User: A lysine on one of the target's helices sits against an isoleucine, an aspartate and another lysine from the binder, so it meets a hydrocarbon, an opposite charge and a like charge at once. The target is a tetrapod DHHA2 domain-containing protein, possibly just one domain of it, and the binder is a nanobody, numbered sequentially along its chain.

Target: MEEFLQRAKSKLNRSKRLEKVHVVIGHKSCDLDSLISAFTYAYFLDKVSPPGVLCLPVLNIPRTEFNYFTETRFILEELNISESFHIFRDEINLHQLNNEGKLSLTLVGSNVLASEDKTLESAVVKVINPVEQGDAGFEFRESLSSLVVKEILQEAPELITEQLAHLLRGER

Starting nanobody: QVQLVESGGGLVQAGGSLRLSCAASGSSLKINIMGWYRQAPGKQRELVAAIISGVLTIYADSVKGRFTLSRDNAKNTVYLQMNSLKPEDTAVYYCNVFSNTQYWGQGTQVTVSS

A model of the two together, with the target as the first chain:
């Protein structure tokens, strides 16, 4: 996981001409389930996407706001996911990428973009969000990480490493 | 170096039940994932159910509420209880175990007659 995140951030910062970028954007709440799901799905996309596509997760808040998420920050450090490899919403110009026809978006934990990002709706190719439960009978709610792991287990089960299994355990 | 022993397949009428088991054995066994995939003729292998880290259980949408996956950690054995079986559940069912790499069973046939 760390190597993927480091490589993705390095390519984003050093590349003067990006061809295609697939951003996996997490929920603004920055809860652990949303973040791990976004990191895991971006990792999956990196392994299954065509050559020349840069796949990276983006935390849907400014970097300075992450200081308020003390528990989430602590758990990510315990999982060996350094904050230095994170990309925050204010560190990537998604509107410019979309205007150049280079952006694809996957939304994790939300069905919609914020009002300031409404013009990016044309770039959305996937939404990962649990369906609402409300039938007359009893139902359970599936987690975001469960939806992502189910797709990996179906499409590329060989990507489930010991490290990835450990990250998934950190959700409880 | 992991060995898998599958059992419990067979022929059953629609609406019936079967219980599959898969026992994993081998030296220094640290199992992170145990589960079942199935493959019907002319179709791709698909996930049925898996237990991750012994605490997270994943089901394919087509089997939710009908199948129950459980694990006996002392025996390194996973059980798939299949209830309310339908003809579309007819397939070869493969045990899958991830330790340091993936291990696959030989497969057991499940046939559901209408």
């Amino acid at each position: 996981m760390e190597e993927f995140l480091q490589r993705a951030k390095s390519k984003l910062n050093r590349s003067k001409r990006l061809e295609k970028v697939h951003v996996v954007i997490g929920h603004k709440s920055c809860d652990l389930d949303s973040l791990i799901s976004a990191f895991t799905y971006a990792y999956f996309l990196d392994k299954v996407s065509p050559p020349g596509v840069l796949c990276l997760p983006v935390l849907n808040i400014p970097r300075t706001e992450f200081n308020y998420f003390t528990e989430t920050r602590f758990i990510l450090e315990e999982l060996n996911i350094s904050e230095s490899f994170h990309i925050f919403r204010d560190e990537i110009n998604l509107h410019q990428l979309n205007n150049e026809g280079k952006l694809s978006l996957t939304l994790v934990g939300s069905n919609v973009l914020a009002s300031e990002d409404k013009t990016l709706e044309s770039a959305v190719v996937k939404v990962i969000n649990p369906v609402e439960q409300g039938d007359a009978g009893f139902e359970f709610r599936e987690s975001l990480s469960s939806l992502v792991v189910k797709e990996i287990l179906q499409e590329a089960p060989e990507l489930i490493t010991e490290q990835l299994a450990h990250l998934l355990r950190g959700e409880r | 170096q992991v060995q898998l022993v599958e059992s419990g397949g067979g022929l059953v009428q629609a609406g019936g039940s079967l219980r599959l088991s898969c026992a994993a054995s081998g030296s220094s066994l640290k199992i992170n994932i145990m589960g079942w995939y199935r493959q019907a003729p002319g179709k791709q292998r698909e996930l049925v159910a898996a237990i991750i880290s012994g605490v997270l259980t994943i089901y394919a949408d087509s089997v939710k509420g009908r199948f129950t996956l459980s694990r006996d950690n002392a025996k390194n054995t996973v059980y798939l209880q299949m209830n309310s079986l339908k003809p579309e559940d007819t397939a070869v069912y493969y045990c899958n175990v991830f330790s340091n790499t993936q291990y696959w069973g030989q497969g057991t046939q499940v046939t559901v007659s209408s």

How does the binder sit around that lysine?

Advisor: Every structure and effect here is a prediction, and none rests on a binding measurement. The lysine is target Lys150, part of a mostly helical site. Binder Ile58 packs against it and Asp61 forms a salt bridge with it, while binder Lys64 lies close by and pairs with target Glu142. The binder's Tyr37 and Leu47 cover target Leu153, and its Ile33 and Phe98 meet target Ile160 in a loop. Each trial is compared with the parent, the best design up to that point.

User: If the binder carried p.Ile58Thr, in CDR2, would its binding to the target get stronger?

Advisor: No, it is predicted to weaken instead. Ile58 rests against target Ser146 and Lys150, whereas threonine keeps only Lys150. Binder Leu47 picks up Lys150 and Leu56 reaches target Ser145, but that does not compensate. A hydroxyl probably suits this spot poorly, since packing along a lysine's hydrocarbon stem favors a nonpolar partner.

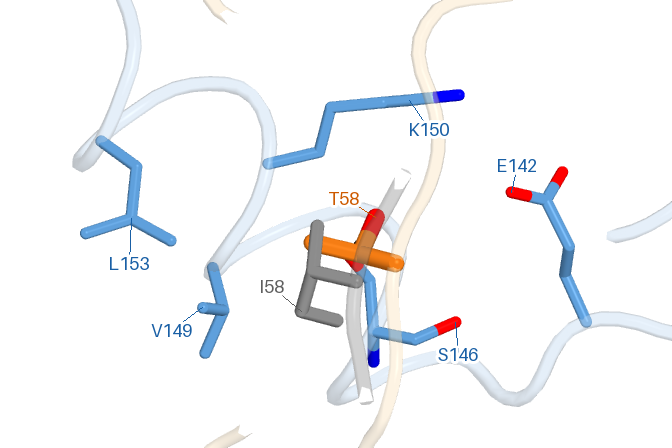
The p.Ile58Thr substitution, with the old side chain in gray, the new one in orange, and target Glu142, Ser146, Val149, Lys150 and Leu153 in blue. Each close-up shows one of several predicted models, with close polar atoms joined by dashes; some don't hold up in repeat predictions, and the text doesn't count them.

User: Classify the CDR2 variant p.Ser53Asn as affinity-enhancing, affinity-reducing or neutral.

Advisor: Neutral, as modelled. Ser53 only grazes target Ala165 and Arg169, and asparagine finds no lasting partner, so there seems little to lose.

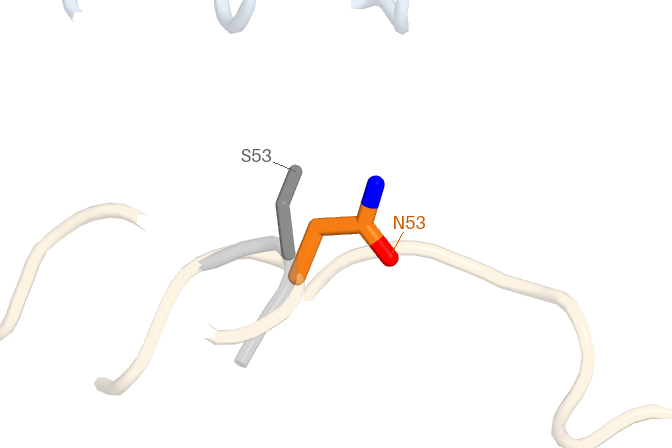
The p.Ser53Asn substitution, with the old binder laid onto the new pose and no target residue near enough to draw.

User: Would p.Ile58Asn tighten or loosen the grip on the target?

Advisor: Loosen it, by prediction. Isoleucine packs against target Ser146 and Lys150, but with asparagine the binder cannot be placed reliably, so its new contacts are unknown. Together with threonine, this suggests that the position dislikes polar side chains.

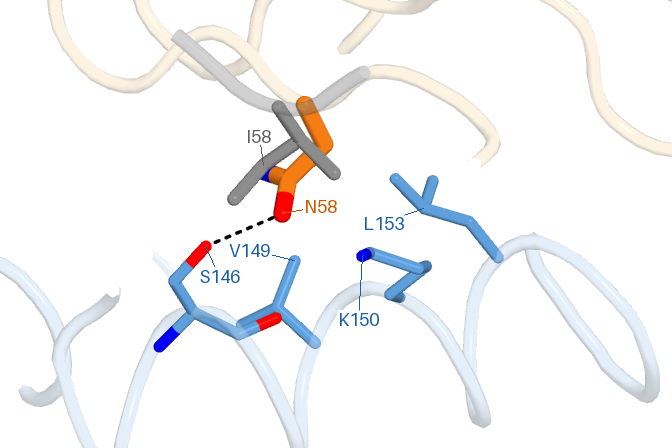
The p.Ile58Asn substitution beside target Ser146, Val149, Lys150 and Leu153.

User: Following p.Leu56Met, also in CDR2, how does the binder compare with the parent?

Advisor: It is predicted to bind better. Leu56 merely brushes target Ser146, while methionine lies across Ser145, Ser146 and Val149. Its longer, unbranched chain can probably follow the helix surface where a forked leucine falls short. This variant becomes the parent.

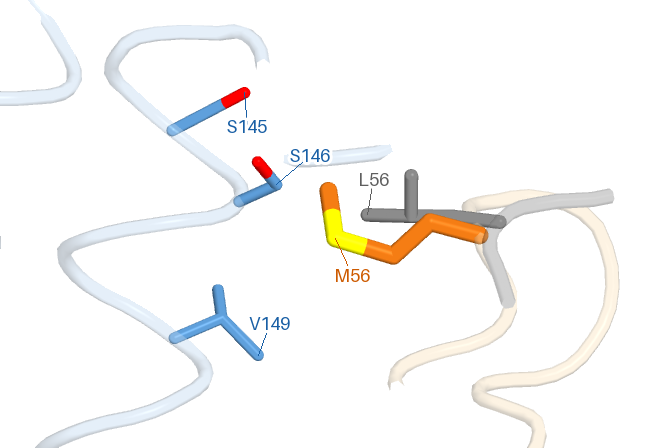
The p.Leu56Met substitution beside target Ser145, Ser146 and Val149.

User: Is p.Lys30Ile/p.Ile58Val likely to strengthen binding?

Advisor: No, the computed effect is about neutral. In CDR1, Lys30 gives up a salt bridge with target Glu162, and isoleucine makes no regular contact in its place. Ile58, which in this parent reaches target Ser146, Val149, Lys150 and Leu153, becomes a valine touching only Ser146 and Lys150, while binder Leu47 gains Lys150. The pair is tolerated, though the separate effects are unknown, and the parent stays.

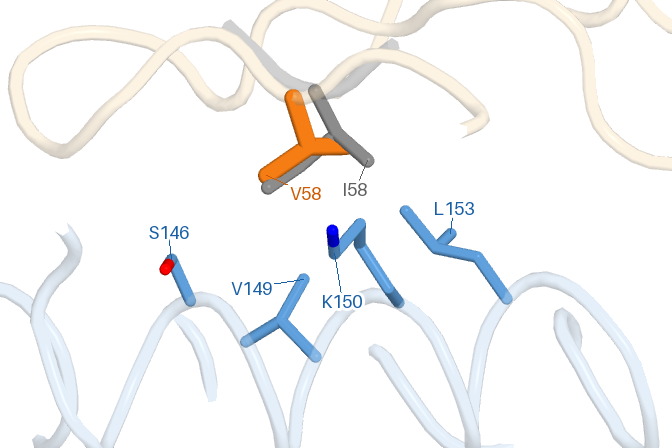
The p.Ile58Val substitution beside target Ser146, Val149, Lys150 and Leu153.

User: If the binder carried p.Asn32Leu, in CDR1, would it bind more strongly?

Advisor: Yes, binding is expected to get stronger. The parent's Asn32 leans on target Glu162 alone, whereas leucine also covers Thr161 and Ala165. Their methyl groups and the glutamate's stem plausibly make a better seat for leucine than for an amide. The gain comes even though binder Ile52 loses target Val149 and binder Phe98 loses target Glu158. Leu32 is carried forward.

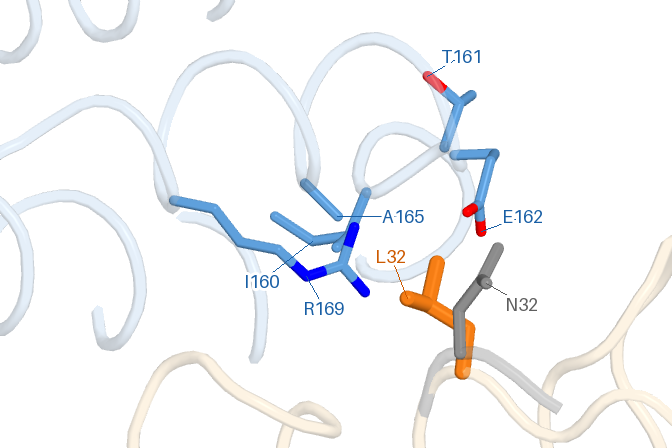
The p.Asn32Leu substitution among target Ile160, Thr161, Glu162, Ala165 and Arg169.

User: Is p.Gly54Tyr, in CDR2, affinity-enhancing, affinity-reducing or neutral?

Advisor: Neutral in the predictions. Glycine and tyrosine both just skim target Arg169, so the ring apparently adds bulk without finding a surface to cover.

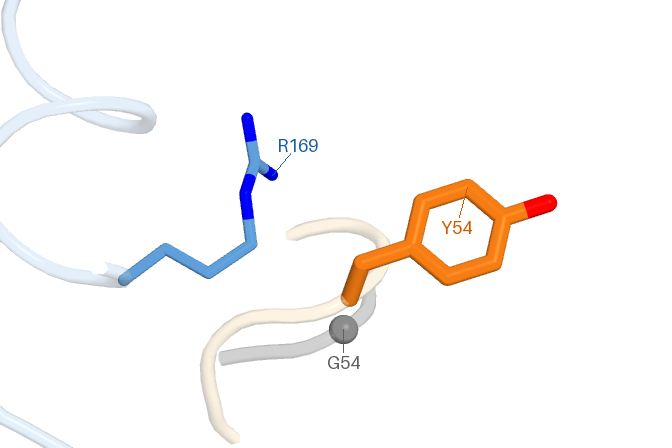
The p.Gly54Tyr substitution near target Arg169.

User: Would p.Ile58Val/p.Phe98Asn tighten or loosen the grip?

Advisor: The predictions have it tightening. In CDR3, Phe98 has only a glancing touch on target Ile160 and Thr161, while asparagine forms a hydrogen bond with the backbone of Ile160. Val58 again keeps target Ser146 and Lys150 and lets go of Val149 and Leu153. Lys150 also gains packing from binder Leu47 and a hydrogen bond from the backbone of binder Tyr59. An amide is a sensible partner for exposed loop backbone, but neither substitution is tried alone, so the credit belongs to the pair. Both enter the parent.

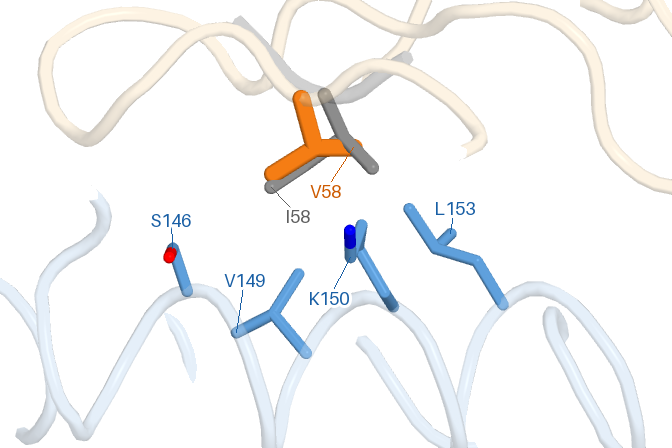
The p.Ile58Val substitution with target Ser146, Val149, Lys150 and Leu153.

User: Following p.Leu29Phe/p.Gly54Asn, how does the binder compare with the parent?

Advisor: It is modelled to bind comparably. CDR1 position 29 has no persistent target contact as either leucine or phenylalanine. In this parent the Gly54 backbone forms a hydrogen bond with target Arg169, and asparagine keeps only a faint touch, so that bond appears dispensable. Neither substitution is kept.

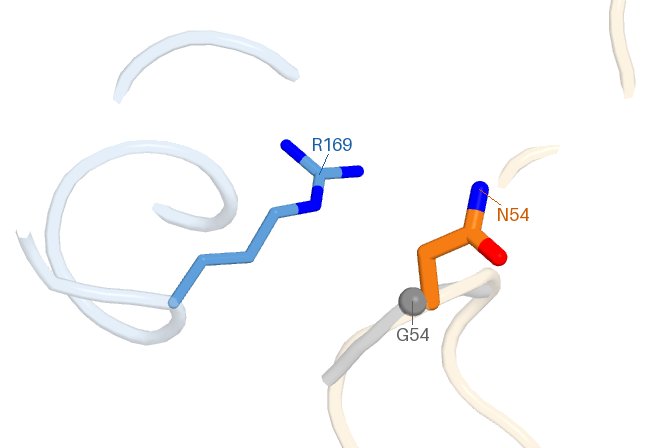
The p.Gly54Asn substitution near target Arg169.

User: Is p.Val55Gly, in CDR2, likely to strengthen binding?

Advisor: No, it is predicted to weaken it. Val55 nestles against target Ala165, Leu168 and Arg169, and glycine has no side chain to fill that space. Other contacts go too: binder Ser53 loses its backbone hydrogen bond to target Arg169, Val58 leaves target Lys150, and Ile52 trades target Ile160 for Val149. A salt bridge from binder Lys30 to target Glu162 does not make up the loss. Valine probably both covers a nonpolar patch and steadies the loop.

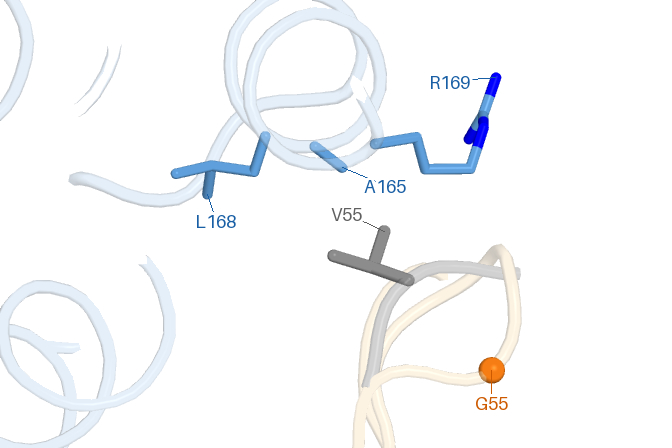
The p.Val55Gly substitution beside target Ala165, Leu168 and Arg169.

User: If the binder carried p.Leu32Phe/p.Ser53Asn, would binding get stronger?

Advisor: No, the modelled binding weakens. Leu32 now sits on target Ile160, Thr161 and Glu162, and phenylalanine swaps Ile160 for Ala165. Ser53's backbone hydrogen bond to target Arg169 gives way to one from asparagine to the backbone of Ala165. Binder Val55 loses target Ala165 and Leu168, and Ile52 shifts from target Ile160 to Val149, although Lys30 gains packing and a salt bridge with target Glu162. The ring may be too bulky, but Asn53 was neutral only in an earlier parent that lacked the Ser53 bond, so either substitution could be responsible.

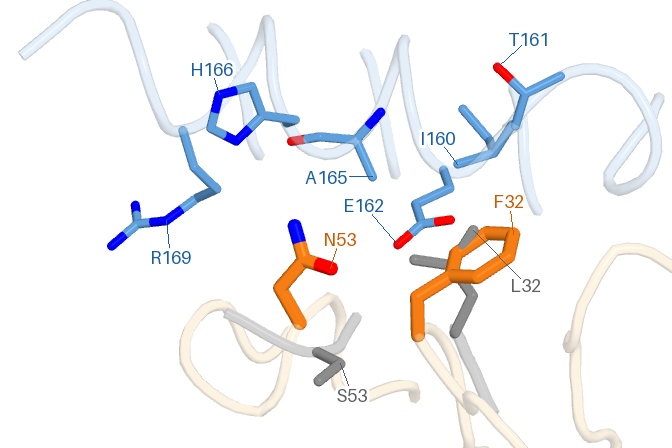
The p.Leu32Phe/p.Ser53Asn substitutions among target Ile160, Thr161, Glu162, Ala165, His166 and Arg169.

User: How would you classify p.Ser53Asp for its effect on affinity?

Advisor: Neutral, as computed. Aspartate keeps serine's backbone hydrogen bond to target Arg169, and no salt bridge appears despite the opposite charges. The contact runs through the main chain, which may be why the side chain matters little.

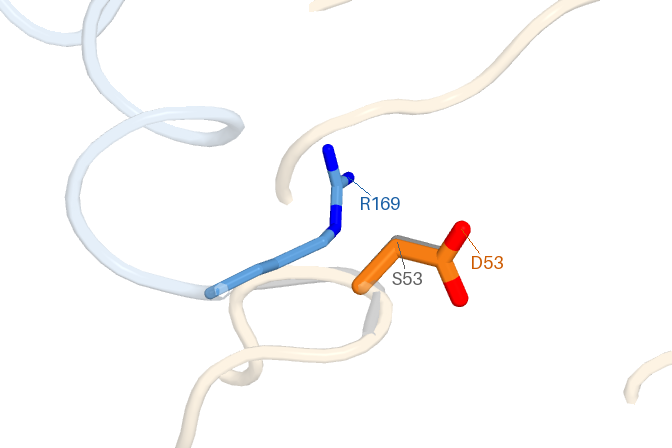
The p.Ser53Asp substitution beside target Arg169.

User: Would p.Val55Gly/p.Thr57Ile tighten or loosen the grip?

Advisor: It is expected to loosen it. Glycine again gives up valine's hold on target Ala165, Leu168 and Arg169, and CDR2 position 57 makes no stable target contact as threonine or isoleucine. Binder Leu32 also loses target Ile160, and Val58 loses target Lys150. Since p.Val55Gly is harmful alone, it is the likely cause, and Ile57 does not rescue it.

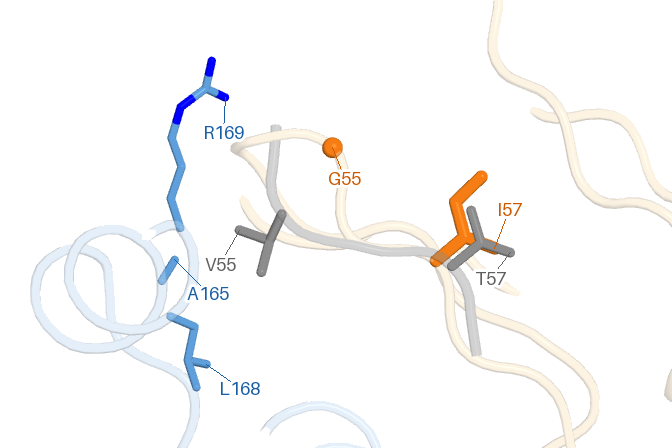
The p.Val55Gly/p.Thr57Ile substitutions with target Ala165, Leu168 and Arg169.

User: Following p.Ser99Thr, in CDR3, how does the binder compare with the parent?

Advisor: Its predicted binding is comparable. Neither serine nor threonine engages the target consistently, so the extra methyl group presumably has nothing to act on.

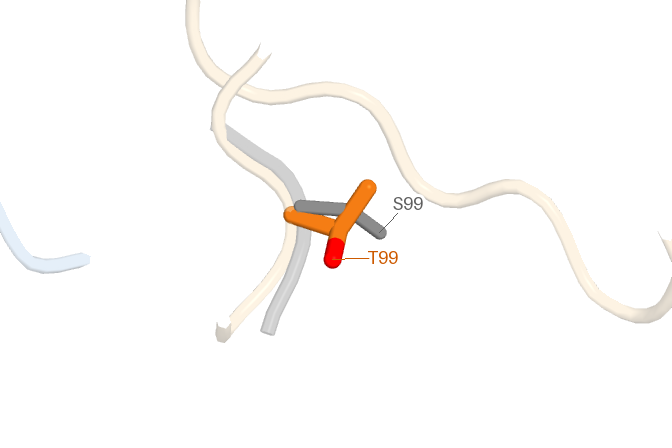
The p.Ser99Thr substitution, with no target residue close enough to show.

User: Is p.Leu32Asn/p.Gly54Tyr likely to strengthen binding?

Advisor: No, the predictions say it weakens it. Asn32 retains target Glu162 but drops leucine's contacts with Ile160 and Thr161. Tyr54 packs against target Arg169, but the backbone hydrogen bonds to that arginine from binder positions 53 and 54 disappear. Binder Val55 loses target Ala165, Ile52 moves from target Ile160 to Val149, and Asn98 gains a hydrogen bond to the backbone of target Pro157. Earlier single trials favored Leu32 and found Tyr54 neutral, so losing leucine is the likelier cause, though the parent has changed since then.

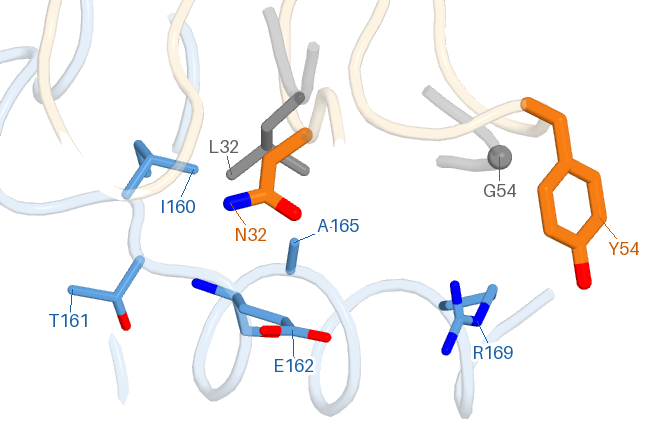
The p.Leu32Asn/p.Gly54Tyr substitutions among target Ile160, Thr161, Glu162, Ala165 and Arg169.

User: Which design comes out best overall?

Advisor: The one carrying p.Asn32Leu/p.Leu56Met/p.Ile58Val/p.Phe98Asn. It is predicted to bind far better than the starting nanobody, and its interface is modelled with confidence.

Final nanobody: QVQLVESGGGLVQAGGSLRLSCAASGSSLKILIMGWYRQAPGKQRELVAAIISGVMTVYADSVKGRFTLSRDNAKNTVYLQMNSLKPEDTAVYYCNVNSNTQYWGQGTQVTVSS

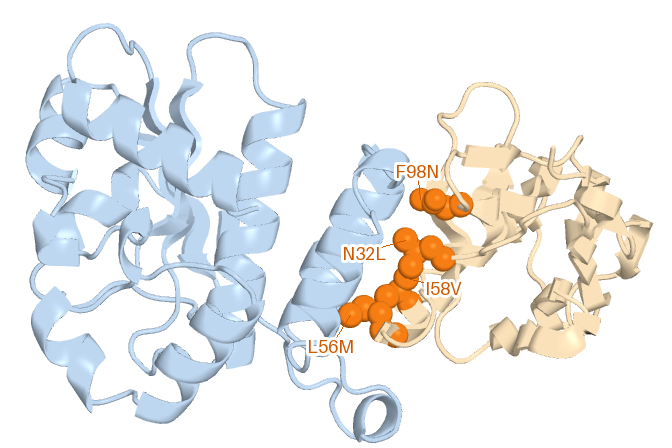
The whole final complex, with the target in pale blue, the binder in pale orange, and side chains that differ from the start as orange spheres.

User: So what does this target want from a binder?

Advisor: The predictions favor medium-sized nonpolar side chains along its helices and the adjoining loop. That means leucine at binder position 32 against target Ile160, Thr161 and Glu162, valine at 55 against Ala165, Leu168 and Arg169, and methionine at 56 across Ser145, Ser146 and Val149. Position 58 suits isoleucine or valine beside target Ser146 and Lys150, and Asn98, bonded to the Ile160 backbone, is favored in combination with Val58.

The framework contributes too, although no trial varies it: binder Tyr37 and Leu47 cover target Leu153, Asp61 pairs with target Lys150, and Lys64 with target Glu142. The substitutions tried at binder positions 29, 53, 54 and 99 bring no predicted gain. The predictions argue against polar residues at 58, glycine at 55 and asparagine at 32, and, less certainly, against an aromatic ring at 32.